# Mutating a minibinder against a ParB/Sulfiredoxin domain protein

The target is a ParB/Sulfiredoxin domain-containing protein from Pseudonocardiaceae, possibly a single domain of it.

Target sequence: MVDRVDALIEHATGIFNAPNSVVDRDKYAALMSDMAERGWQGPPLLVDGENAFTGSHRIAAVSDLWNRERITVEIPYVQVADLCAEFDIDFDALVEDWVAGSGDMLDLSDRLTELLPAEVVAYLGMDLH

Starting binder, 63 residues: PREREFREQVEYLAEEIDRRAPGNPKRRDDLMRRLGEVAASDGDEDSFKNLRWLQWAVRRLSR

Folding the sequences together gives this model.
């Protein structure tokens, strides 16, 4: 299953809109330092276009490395449409059901993780958010 | 100033919902209800974040 997700990974040096603000400044400083030496470490982002559902700290770190150090870091990502097509998930129906309810974006993300295999959820870091 | 900016973005999204969701009154009503919930907030950082995700949903469902 992870191999099927791995085949969907694309790479970009562009900008993604992070899902949340960076809240852990000590964790962030260590992440930025590590990324400067070894590039992107950890799961690919899950995105729809330029909007990321995961990876707030890593997105911020890539931006800061460019702005402060002129270091370019390639970002691995998976489009949510490709992921949903691979696992027979009607993502537009999921978004419509979410709109009809009252939950926030975390509730939408949780609904998607319930439809994916657990190893895919773990591979994409969706259970950590 | 931040509150005024927030209100302007709320009004812009209301117009976008009207423009992008023709012919589906339930979806339009759901989106407008959601917008009203976001608009009832104080225009803090969470409010701007929630507005951005609602705008994303509007655009995704309209394509």
């Amino acid at each position: 299953m992870v191999d099927r997700v791995d085949a969907l990974i694309e790479h970009a040096t562009g900008i993604f809109n992070a899902p949340n603000s960076v809240v852990d400044r000590d964790k962030y400083a260590a992440l930025m330092s590590d990324m400067a030496e070894r590039g992107w470490q950890g799961p690919p982002l899950l995105v729809d276009g330029e909007n990321a559902f995961t990876g707030s700290h890593r997105i911020a770190a890539v931006s800061d490395l460019w702005n402060r150090e002129r270091i370019t870091v390639e970002i691995p990502y998976v489009q949510v449409a490709d992921l949903c097509a691979e696992f027979d998930i009607d993502f537009d129906a999921l978004v419509e059901d979410w709109v009809a309810g009252s939950g926030d974006m975390l509730d939408l993300s949780d609904r998607l993780t319930e439809l994916l295999p657990a190893e895919v959820v773990a591979y994409l870091g969706m259970d950590l958010h | 100033p931040r509150e005024r900016e927030f209100r302007e973005q709320v009004e812009y999204l209301a117009e976008e919902i009207d423009r992008r969701a023709p012919g589906n009154p339930k979806r339009r009503d759901d989106l407008m209800r959601r917008l009203g919930e976001v608009a009832a907030s104080d225009g803090d950082e969470d409010s701007f974040k929630n507005l951005r995700w609602l705008q994303w949903a509007v655009r995704r469902l309209s394509r």

The target's site includes a helical surface from F91 to A100, helical M105 and L108, and loops around P19, D48, F53 and S102. The binder's second and third helices face it.

Every structure and change in binding here is calculated, and none is measured. Each variant mutates the binder and is compared with the parent sequence, the best design so far.

## D30W/R60Y

Does D30W/R60Y bind more strongly than the starting design? No, predicted binding weakens sharply. Binder R60 forms salt bridges with target D48 and D92, whereas tyrosine packs there and hydrogen-bonds to D92 without balancing either charge. Binder W30 keeps target A100 but loses V99, and binder R33 loses its hydrogen bonds to the target backbone. Either mutation could be responsible.

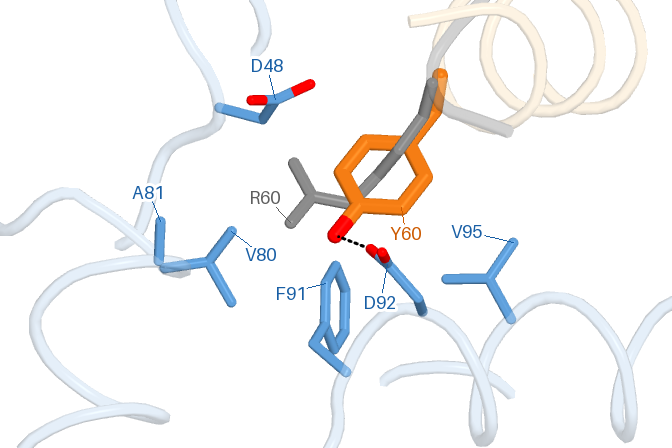
R60Y near target D48, F91, D92 and V95, with the old side chain gray, the new one orange and target residues blue. The close-ups each come from a single predicted structure, whose polar contacts are dashed; some don't hold up in repeat predictions, and the text doesn't count them.

## L31F/W56Y

Is L31F/W56Y a better binder, a worse one, or equivalent? Equivalent, by prediction, so the parent stays. Binder F31 rests on target V99 as leucine does. The smaller Y56 keeps tryptophan's hydrogen bond to target D48 but gives up N51, V95 and M105. New contacts elsewhere, including a salt bridge from binder K49 to target D107, may compensate.

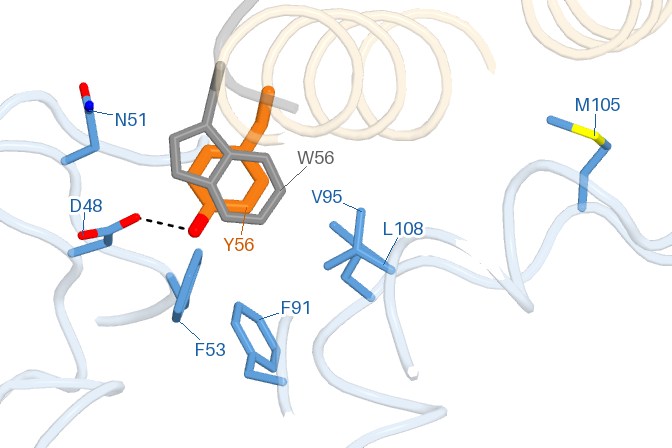
W56Y among target D48, F53, F91, V95, M105 and L108.

## L31F/R33E

Should we worry about L31F/R33E? Yes, binding is predicted to worsen. Binder R33 hydrogen-bonds to the backbone of target V99, A100 and G101, while glutamate, unable to donate such bonds, finds no lasting partner. F31 still meets target V99 and was tolerated in the previous pair, so suspicion leans toward R33E.

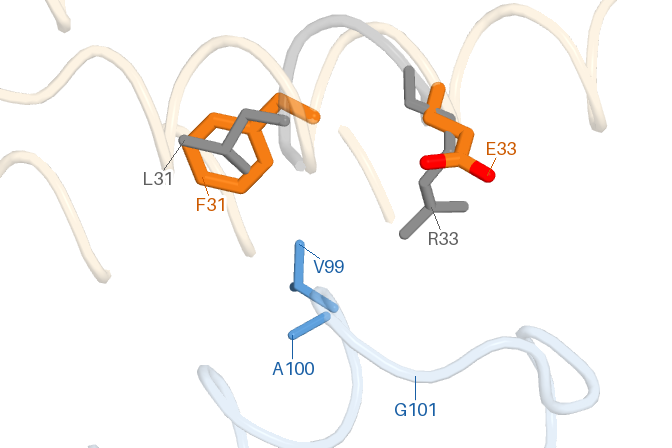
R33E and L31F beside target V99, A100 and G101.

## R33D/L61I

Does R33D/L61I strengthen binding? No, it is predicted to be far weaker, and the binder cannot be placed reliably. Aspartate cannot donate binder R33's hydrogen bonds, and isoleucine reshapes the side chain lying on target V95 and E96, but both explanations remain conjecture.

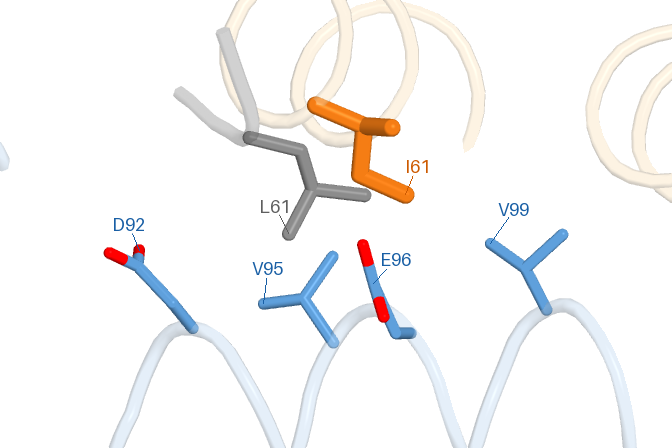
L61I near target D92, V95, E96 and V99.

## R27E/K49F

Where does R27E/K49F stand against the parent sequence? Far below it in predicted binding, with no trustworthy arrangement of the complex. Binder R27 pairs with target E96, so reversing its charge plausibly creates repulsion. Binder K49 only grazes target P19 and N20, and the effect of phenylalanine there is unresolved.

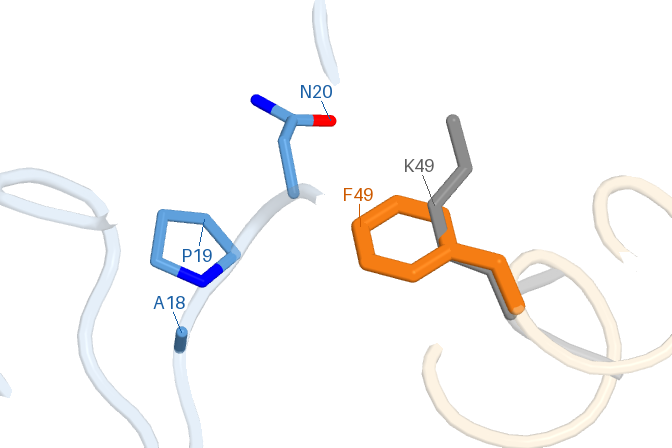
K49F near target A18, P19 and N20, with the variant laid onto the earlier design's pose.

## E37R/N50S

Might E37R/N50S damage binding? No, it is predicted to enhance it. Binder E37 has no stable target contact, but the longer arginine reaches target S102, and binder R34 adds packing on target V99. Positive charge may suit this acidic target. Position 50 stays out of contact, although its contribution cannot be excluded. This variant becomes the parent sequence.

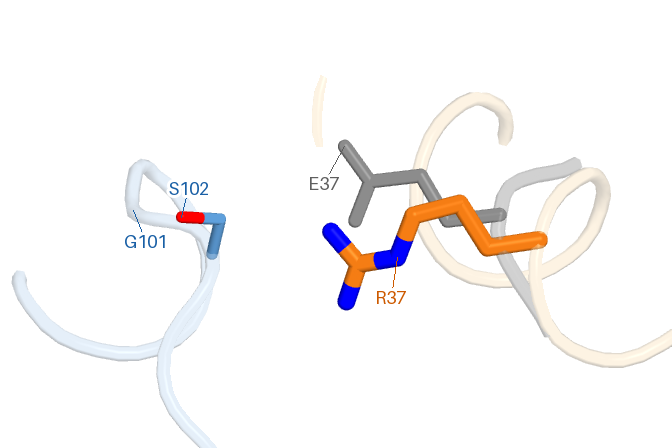
E37R beside target G101 and S102.

## R27K/L54A

Does R27K/L54A improve on the new parent? No, predicted binding falls steeply. Binder K27 keeps arginine's salt bridge and packing with target E96, and neither residue at binder position 54 steadily touches the target. Binder R34 loses target S102, but the contacts explain little. Removing leucine might loosen the binder's own fold.

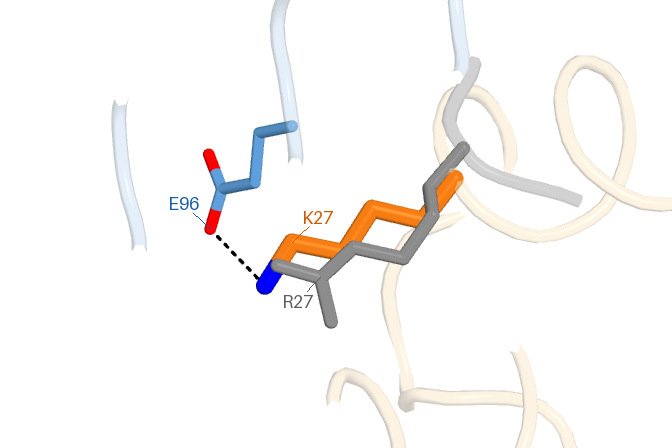
R27K beside target E96.

## W53Y/A57K

Is W53Y/A57K better, worse or equivalent? Much worse in the prediction, which yields no dependable binding position. Binder W53 spans target P19, N51, A52, F53 and M105, a surface tyrosine may be too small to cover. Binder A57 sits against target W98, where a long, charged lysine may not fit.

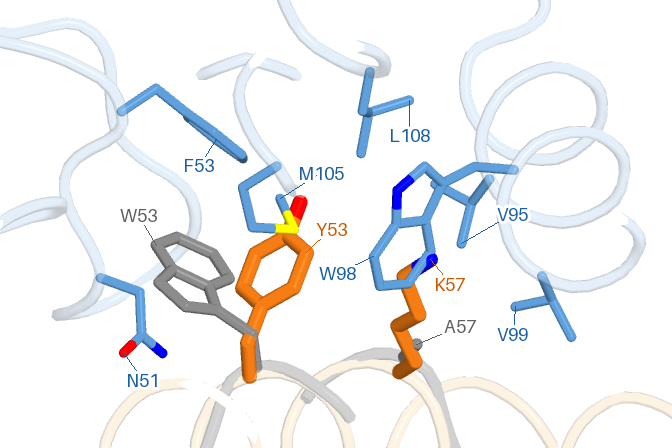
W53Y and A57K near target F53, V95, W98 and M105, with the variant laid onto the earlier design's pose.

## R27Q/R33G

Is R27Q/R33G cause for concern? Yes, weaker binding is expected. Neutral glutamine loses binder R27's salt bridge and only brushes target E96 and V99. Glycine drops binder R33's hydrogen bond to target A100 and may destabilize the helix. Binder R37 also leaves target S102.

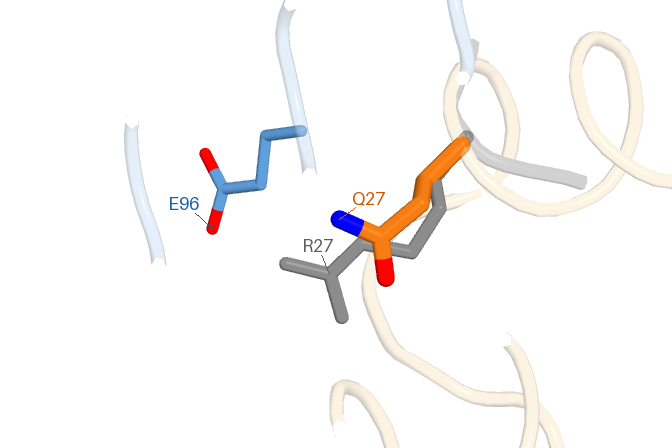
R27Q beside target E96.

## R33A/A57I

Does R33A/A57I tighten binding? No, computed binding is far weaker. Alanine removes binder R33's hydrogen bond to target A100. Binder I57 touches target V95 as well as W98, yet binder W56 loses V95 and binder L61 loses target E96. The extra bulk may displace its neighbors.

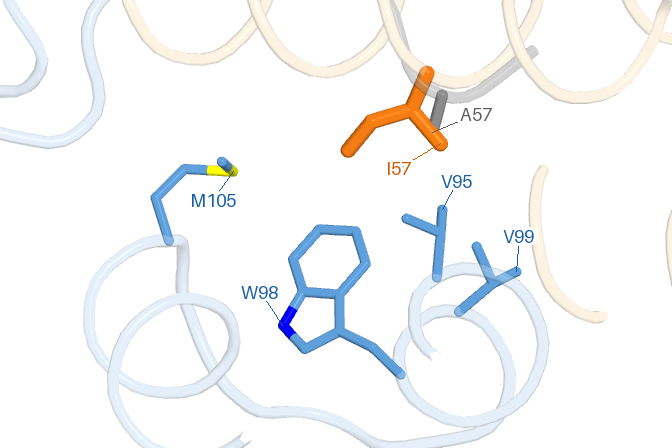
A57I among target V95, W98, V99 and M105.

## D30A/K49I

How does D30A/K49I compare with the parent? It is predicted to be a better binder. Binder A30 keeps target V99, gives up A100 and sheds a negative charge. Binder I49 lies on target N20 and S21, as lysine does, while binder D46 and W53 gain hydrogen bonds to target S21 and the P19 backbone, respectively. Isoleucine may seat that loop better, though neither mutation is isolated. Both pass into the parent sequence.

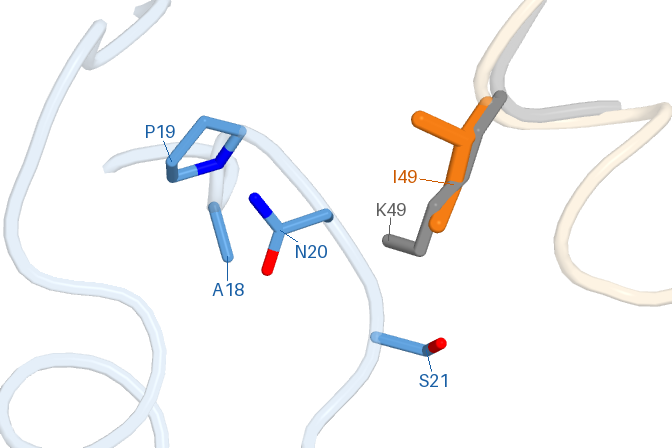
K49I against target A18, P19, N20 and S21.

## R27K/I49Q

Could R27K/I49Q hurt binding? Yes, the predicted loss is large. Binder K27 preserves the salt bridge to target E96. Polar Q49 merely skims the loop where isoleucine packs on target N20 and S21, and binder D46 loses its bond to S21. However, both variants containing R27K fare badly, so glutamine cannot take all the blame.

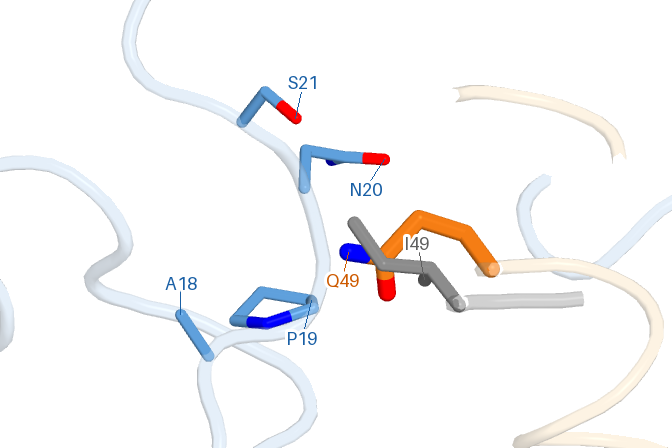
I49Q near target A18, P19, N20 and S21.

## A30D/R37K

Does A30D/R37K bring stronger binding? No, it is predicted to match the parent, which is retained. Binder K37 loses arginine's hydrogen bond to the target G101 backbone and scarcely reaches S102. Binder D30 regains target A100, and binder R33 again bonds to the backbone from target V99 to G101. These shifts may cancel.

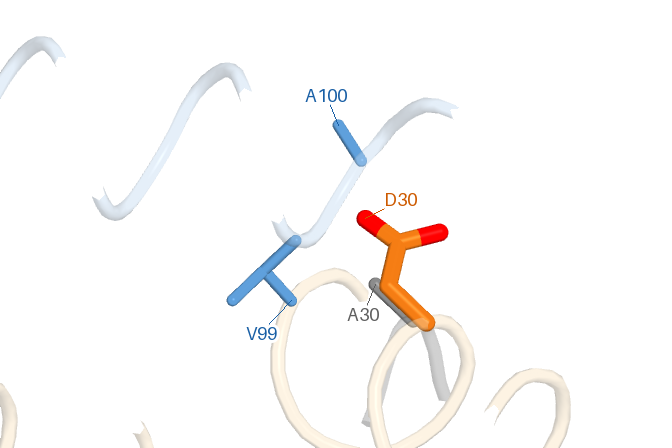
A30D beside target V99 and A100.

## A57G/L61E

Is A57G/L61E a gain, a loss or a draw? A large predicted loss. Without alanine's methyl group, binder G57 hardly meets target W98. Binder E61 abandons leucine's packing on target V95 and E96, perhaps repelled by the latter. Binder R34, R37 and I49 also lose contacts, suggesting wider loosening.

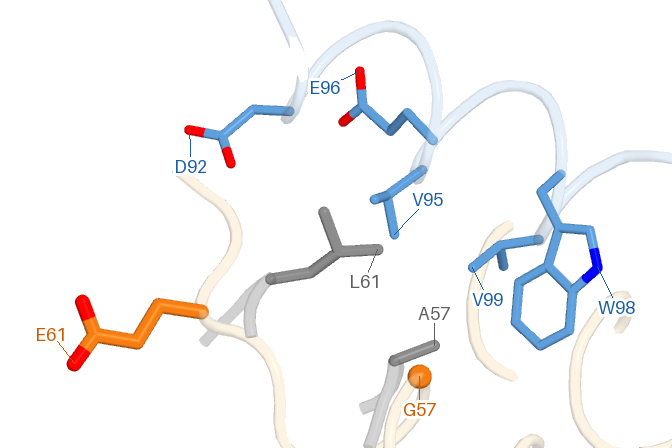
L61E and A57G near target V95, E96, W98 and V99.

## W53M/R60V

Should W53M/R60V make us uneasy? Yes, modelled binding deteriorates greatly. Binder M53 retains only target N51 and M105, losing much of tryptophan's packing and its hydrogen bond to the P19 backbone. Binder V60 touches target V95 but forfeits the salt bridges to D48 and D92. Both losses could matter.

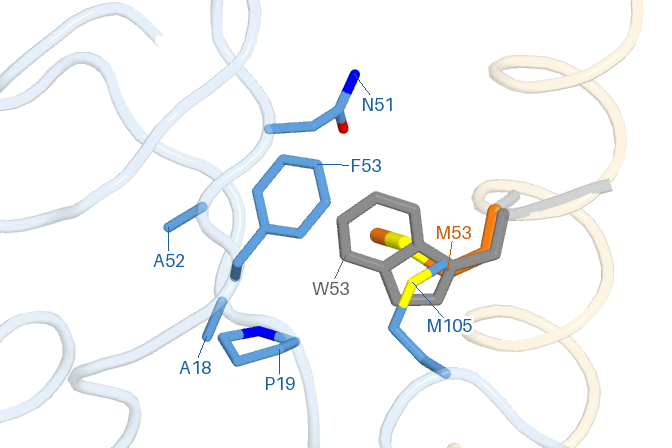
W53M among target P19, N51, A52, F53 and M105.

## R37W/L61A

Does R37W/L61A outperform the parent? No, binding is expected to be much weaker. Binder W37 loses arginine's contacts with target G101 and S102, while A61 appears too short to reach target V95 and E96. Neither holds a steady target contact.

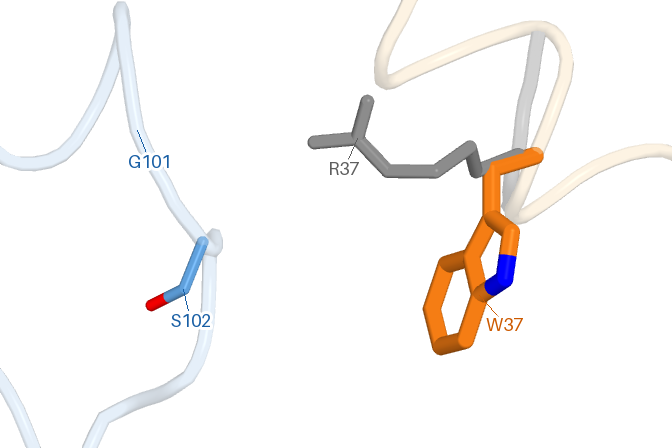
R37W near target G101 and S102.

## What the target asks of a binder

The best design carries D30A/E37R/K49I/N50S and is predicted to bind far better than the start, with a confidently modelled interface.

Final sequence: PREREFREQVEYLAEEIDRRAPGNPKRRDALMRRLGRVAASDGDEDSFISLRWLQWAVRRLSR

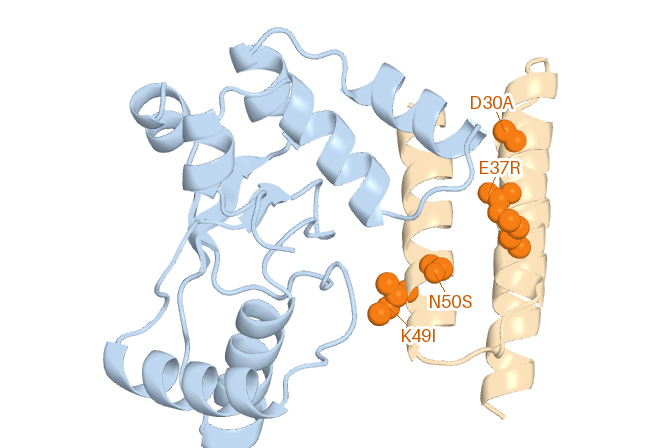
The whole final complex, with the target pale blue, the binder pale orange and side chains that differ from the start as orange spheres.

Because mutations come in pairs, individual preferences are inferences. On the binder's third helix, the predictions favor tryptophan at 53, a large aromatic at 56, small alanine at 57 and leucine at 61, together covering the target's nonpolar surface. Isoleucine at 49 suits the target's N20–S21 loop, which binder D46 and R52 help to flank.

They also favor binder arginines: R27 against target E96, R60 between target D48 and D92, and R34 and R37 along the target backbone around G101. Binder R33 is worth keeping, since every variant replacing it ranks lower, although it has no steady contact in the final model. Binder positions 30 and 31, both on target V99, appear more forgiving.

The predictions argue against acidic residues facing target E96, removing the positive charge at binder position 60, shrinking positions 53 or 61, and crowding position 57.